Biochemist: The target is the DNA-directed RNA polymerase sigma-70 factor from Prolixibacteraceae, possibly just one domain of it.

Target sequence: MEFPANNELISQIKKGEYKAFEVLFGRFWERLYAFSFKMTSDRELSQNIVQDIFIDVWERRHVLEIRNIESYLFKAVKFQVFNYYRDRKMNREVLQDRFEDYTLEHQEKLNHDLLSRLEESLRKLPEKRGVIFRMSKIQNLPVDEIACQLNLSRQTVKNQLSQAFKQLKADLHES

Starting minibinder: PMTPDEYFQLLREAKRRYYRRLAEARRRGDREGERRAKEEYVREQERITREYMRSLGLEAKRGFVEYPLVHEILYEQ

Predicted complex (target, then binder):
Amino acid sequence: MEFPANNELISQIKKGEYKAFEVLFGRFWERLYAFSFKMTSDRELSQNIVQDIFIDVWERRHVLEIRNIESYLFKAVKFQVFNYYRDRKMNREVLQDRFEDYTLEHQEKLNHDLLSRLEESLRKLPEKRGVIFRMSKIQNLPVDEIACQLNLSRQTVKNQLSQAFKQLKADLHES
Amino acid sequence: PMTPDEYFQLLREAKRRYYRRLAEARRRGDREGERRAKEEYVREQERITREYMRSLGLEAKRGFVEYPLVHEILYEQ
Repeated sequence: MEFPANNELISQIKKGEYKAFEVLFGRFWERLYAFSFKMTSDRELSQNIVQDIFIDVWERRHVLEIRNIESYLFKAVKFQVFNYYRDRKMNREVLQDRFEDYTLEHQEKLNHDLLSRLEESLRKLPEKRGVIFRMSKIQNLPVDEIACQLNLSRQTVKNQLSQAFKQLKADLHES
Repeated sequence: PMTPDEYFQLLREAKRRYYRRLAEARRRGDREGERRAKEEYVREQERITREYMRSLGLEAKRGFVEYPLVHEILYEQ
């Protein structure tokens, strides 16, 4: 076993051990972000929610009483998402529908399967389209920079991205 | 490797830059400037977090980037 159990991580974090926080962060960041993004469809909001949760855990580590860190973290995301949508008068039934079928184990299996399917679908893209897509969505380069590096018009880059999304969406929906 | 305190400081600095740009755009009534400031902030947050993950040896975790992308493909466009 190469890493501490979740309960041991809490004790080490309370002592101020950076490595314990780093393990917790690596273990939960992606999962909390994915959970928040599924409920909000908003990258900025999801990043802020997850960032605030980790900041709170670290800065308030001496006073937090956490018996199950996994449950605590996911409840914290749900709480912040509910507050965000409550302030915007979203229908309560819509909120509950978004949370109804989500479980930690089920979501992790779905994420692994989806990532594998995404990688396979990416390999099916025409070579130039795949390059443009990866530059935009994996490397986070803006359209203007992609156009400049590849000596293409902005419109050509936008069209290739649109076609990439269409092809990937069709392929991923096939299952 | 980057410490948690250093990581959080970088995120705070990025947020301060964002609010400064946002306030300037609003003062001019520049809606496009507001959207650009938000997009730049989102990218900067992602870059800072990716760098932190890399400093921890976690950059090989594909889900950080790809899971939101899968959702975007399936449900947004």

Structural biologist: Nothing here has been measured; the structures and all effects on binding are computed predictions.

Biochemist: In the binder's second helix, Q45 rests against target Q47 and hydrogen-bonds to N48 and Q51. What does Q45N do?

Structural biologist: It is predicted to be helpful, and becomes the best design so far. The asparagine keeps the Q47 contact and the bond to Q51, but gives up N48. A shorter amide may suit this polar patch because it has less flexibility to lose.

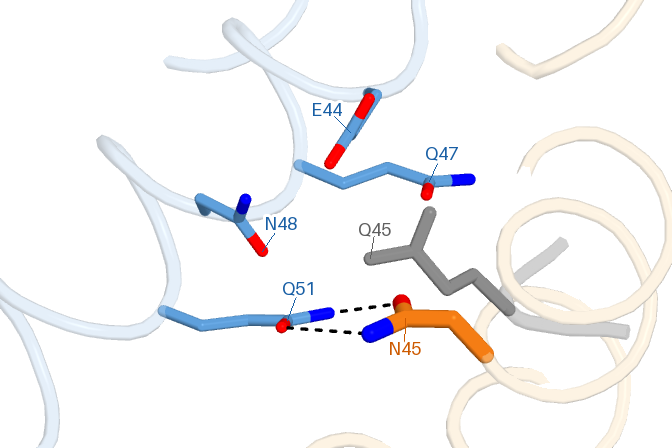
Q45N near target E44, Q47, N48 and Q51, with the old side chain gray, the new one orange and target residues blue. These views use one predicted model apiece and draw its polar contacts as dashes; the text goes by what most predictions agree on, which may be fewer bonds.

Biochemist: Binder F64, in the third helix, lies against target W29. What about F64R?

Structural biologist: That mutant is predicted to bind worse. The arginine forms a salt bridge with target E30 but leaves W29. An exposed charge pair probably cannot replace aromatic packing.

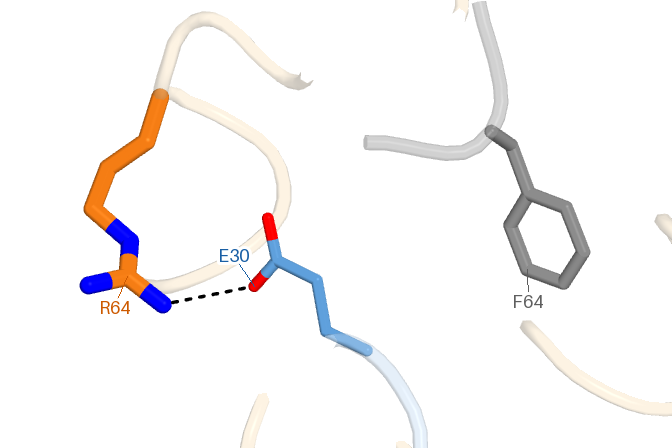
F64R with target E30, the old binder overlaid on the new pose.

Biochemist: Q77, at the binder's tail, touches target F165 and bonds to K169 through its backbone. And Q77E?

Structural biologist: The swap is predicted to be harmless, but brings no gain and is not kept. The glutamate has no lasting contact with the target, which suggests the tip contributes little.

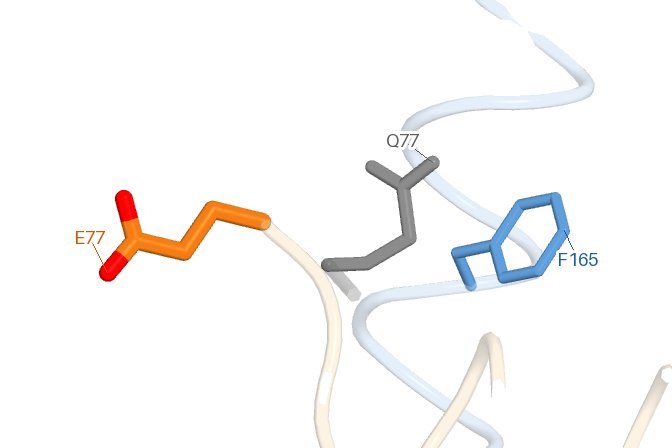
Q77E beside target F165.

Biochemist: In the first helix, binder F8 nestles among target F21, F54, I55 and W58. How does F8W fare?

Structural biologist: It is predicted to be harmful. Tryptophan still meets F21, F54 and I55, but both it and binder P4 lose touch with W58. The larger ring may be too bulky to seat well.

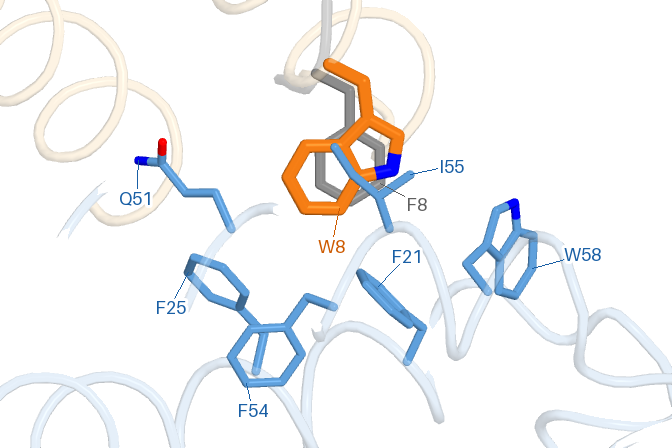
F8W among target F21, F25, Q51, F54, I55 and W58.

Biochemist: Take P4A+N45L+V70I. Binder P4 touches target Y18, F21 and W58, N45 touches Q47 and bonds to Q51, and V70 meets L114 and L118.

Structural biologist: Together they are predicted to bind worse. The alanine and isoleucine keep the same partners, while L45 touches Q47 and Q51 but cannot hydrogen-bond. Losing that bond is a plausible cause, though no swap can be singled out.

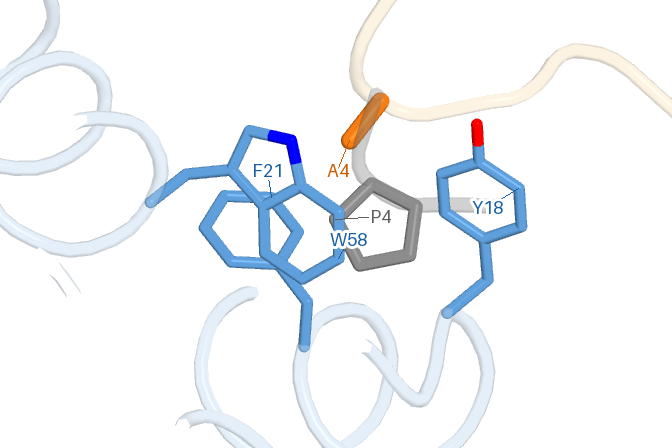
P4A with target Y18, F21 and W58.

Biochemist: Binder T3, just before the first helix, leans on target Y18. Does T3M matter?

Structural biologist: Predicted binding is essentially unchanged, so threonine stays. Methionine touches the same tyrosine, and its extra length apparently finds nothing more to grip.

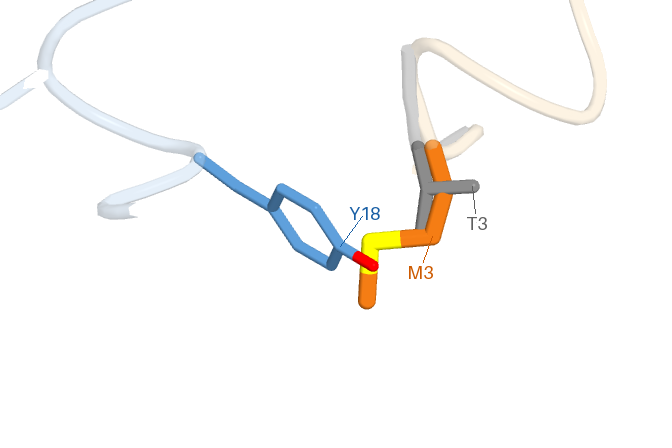
T3M next to target Y18.

Biochemist: Binder Y52, in the second helix, sits against target F25. What happens with Y52D?

Structural biologist: It is predicted to bind far worse, with no reliable placement on the target, so there are no new contacts to describe. The likely trouble is replacing a broad ring with a small charged group beside a hydrophobic surface.

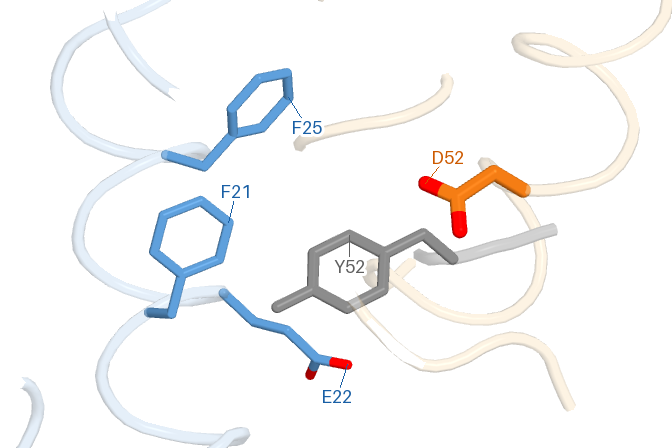
Y52D near target F21, E22 and F25.

Biochemist: What about L11I? That leucine, in the binder's first helix, contacts target Q51.

Structural biologist: This one is predicted to be neutral and is set aside. Isoleucine also reaches Q51, so the position seems to accept either branching pattern.

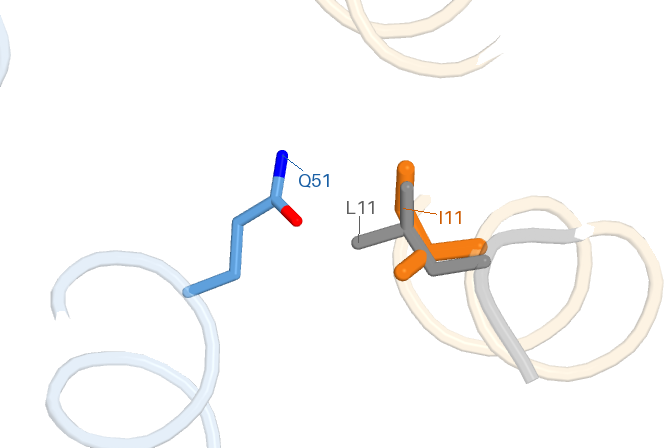
L11I beside target Q51.

Biochemist: Binder A60, at the start of the third helix, has no persistent target contact. What does A60Y do?

Structural biologist: The mutant is predicted to bind better and, carrying Q45N too, is now the best design so far. The tyrosine lies against target Q47 and hydrogen-bonds to it, and binder N45 also gains a bond to Q47. A long ring with a polar tip probably spans a gap that alanine cannot.

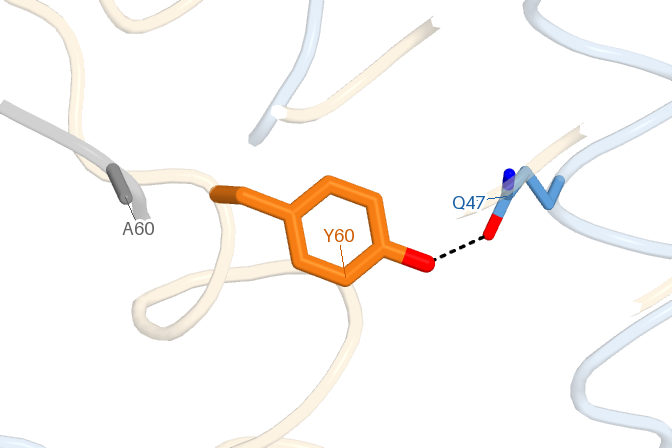
A60Y with target Q47, the old binder overlaid on the new pose.

Biochemist: Further along that helix, binder E66 touches target L118 and sits near the like charge of E119. How about E66Y?

Structural biologist: It is predicted to be very harmful. Tyrosine contacts target L115, L118, E119 and I138, but binder E46 loses its bond to N140, R50 its bond to the I138 backbone, and Y60 its packing against Q47. The ring may wedge the surfaces apart, costing more than relief from repulsion gains.

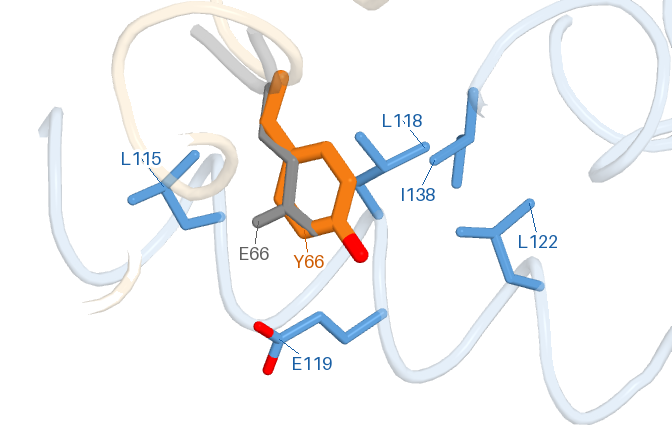
E66Y among target L115, L118, E119, L122 and I138.

Biochemist: Binder P68, in the same helix, fits against target Y33, F37 and R43. And P68F?

Structural biologist: Much worse binding is predicted. Phenylalanine retains only Y33, and the bond from binder N45 to target Q47 disappears. Proline's compact shape probably fits where a large ring cannot, and its backbone rigidity may matter too.

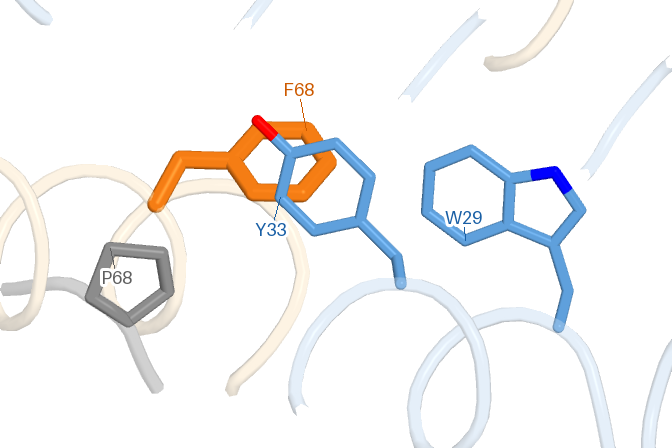
P68F with target W29 and Y33, the old binder overlaid on the new pose.

Biochemist: Binder E59, in the loop before the third helix, only grazes target W29. What does E59M do?

Structural biologist: It is predicted to be strongly harmful. Methionine makes no sustained target contact, and the contacts do not explain so large a drop.

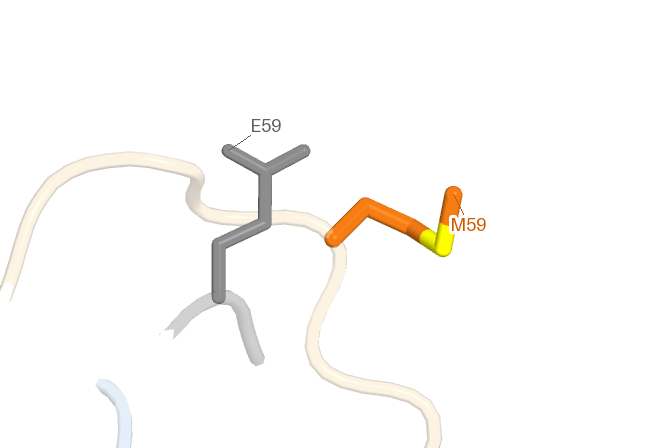
E59M, the old binder overlaid on the new pose, with no target residue near enough to draw.

Biochemist: Binder L56, late in the second helix, touches target E22 and F25. What about L56R?

Structural biologist: That is predicted to bind far worse. Arginine forms a salt bridge with E22 but lets go of F25, and binder D5 loses its hold on target Y18. As at position 64, a charge pair seems a poor trade for nonpolar packing.

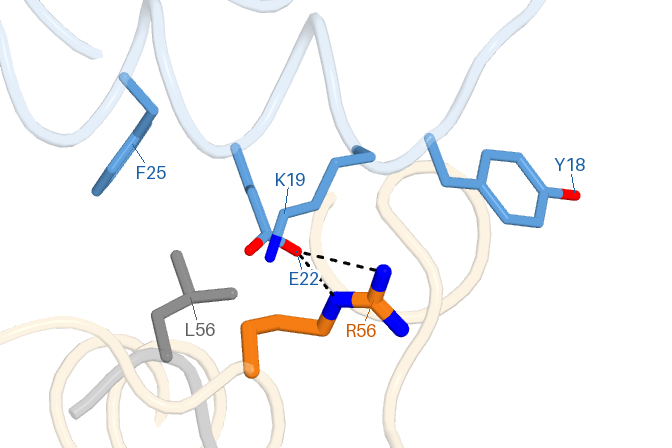
L56R near target Y18, K19, E22 and F25.

Biochemist: Back to binder F8, amid target F21, F54, I55 and W58. How does F8L compare?

Structural biologist: It is predicted to be harmless, with no advantage, so phenylalanine remains. Leucine loses F54 but keeps F21, I55 and W58. Set beside F8W, this suggests that the site accepts a smaller hydrophobic group more readily than a larger one.

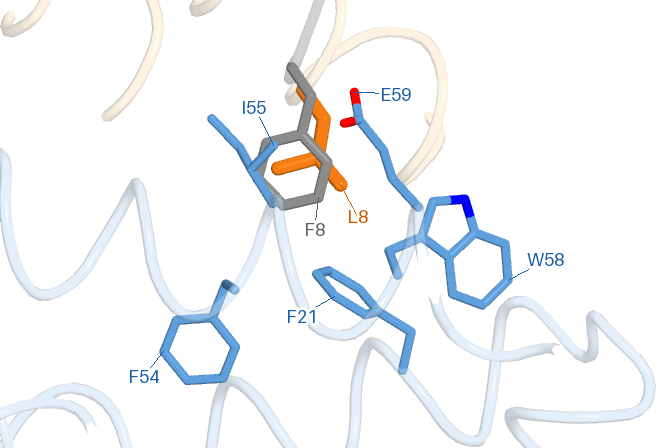
F8L among target F21, F54, I55, W58 and E59.

Biochemist: Consider K38F+K61Q+V70L. Binder K38, in the second helix, now has no stable target contact. In the third, K61 pairs with target E119 and touches I138, while V70 meets L114 and L118.

Structural biologist: The combination is predicted to be helpful and becomes the best design so far. F38 settles against target E44, Q61 keeps I138 without the salt bridge, and L70 keeps both leucines. Added packing may outweigh the lost charge pair, but the credit cannot be divided among the swaps.

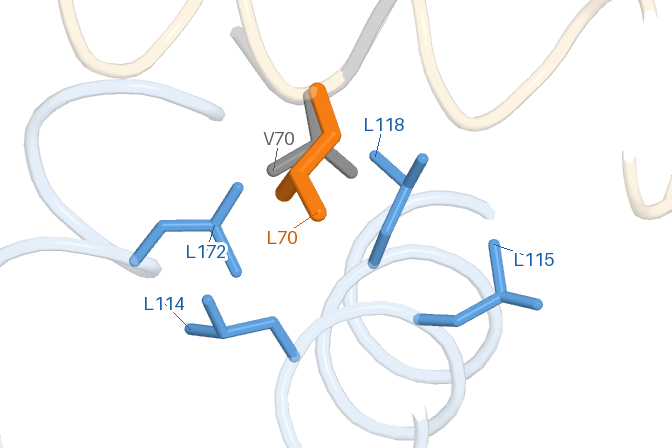
V70L among target L114, L115, L118 and L172.

Biochemist: Which design comes out best overall?

Structural biologist: The one carrying K38F+Q45N+A60Y+K61Q+V70L. It is predicted to bind far better than the start, with a confidently modelled interface.

Its sequence: PMTPDEYFQLLREAKRRYYRRLAEARRRGDREGERRAFEEYVRENERITREYMRSLGLEYQRGFVEYPLLHEILYEQ

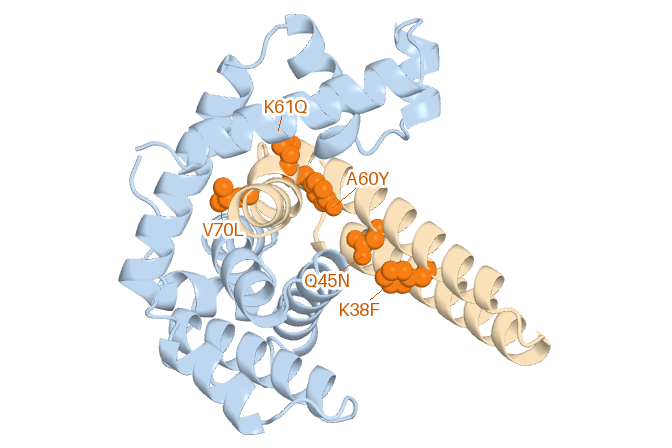
The final complex, target pale blue and binder pale orange, with side chains that differ from the start as orange spheres.

Biochemist: So what does this target want from a binder?

Structural biologist: The predictions favor well-fitted hydrophobic packing with polar links between the patches. Binder position 8 suits phenylalanine or leucine against target F21, I55 and W58. Around target F25 and W29, binder Y52, M53, L56 and F64 supply rings and nonpolar chains, and compact P68 fits against Y33 and F37. Binder L69, L70, I73 and L74 cover the hydrophobic surface that includes target L114, L118, F165 and L172, though only position 70 among them is varied here.

At the polar patch of target Q47 and Q51, the predictions favor a short amide at binder position 45 and tyrosine at 60. They also favor keeping the binder's glutamates at 59 and 66, while positions 3, 11 and 77 tolerate the swaps tried.

They argue against charged replacements at 52, 56 and 64, and against larger rings at 8, 66 and 68. A new salt bridge or a side chain that touches more of the target can still come with weaker predicted binding when existing contacts are lost.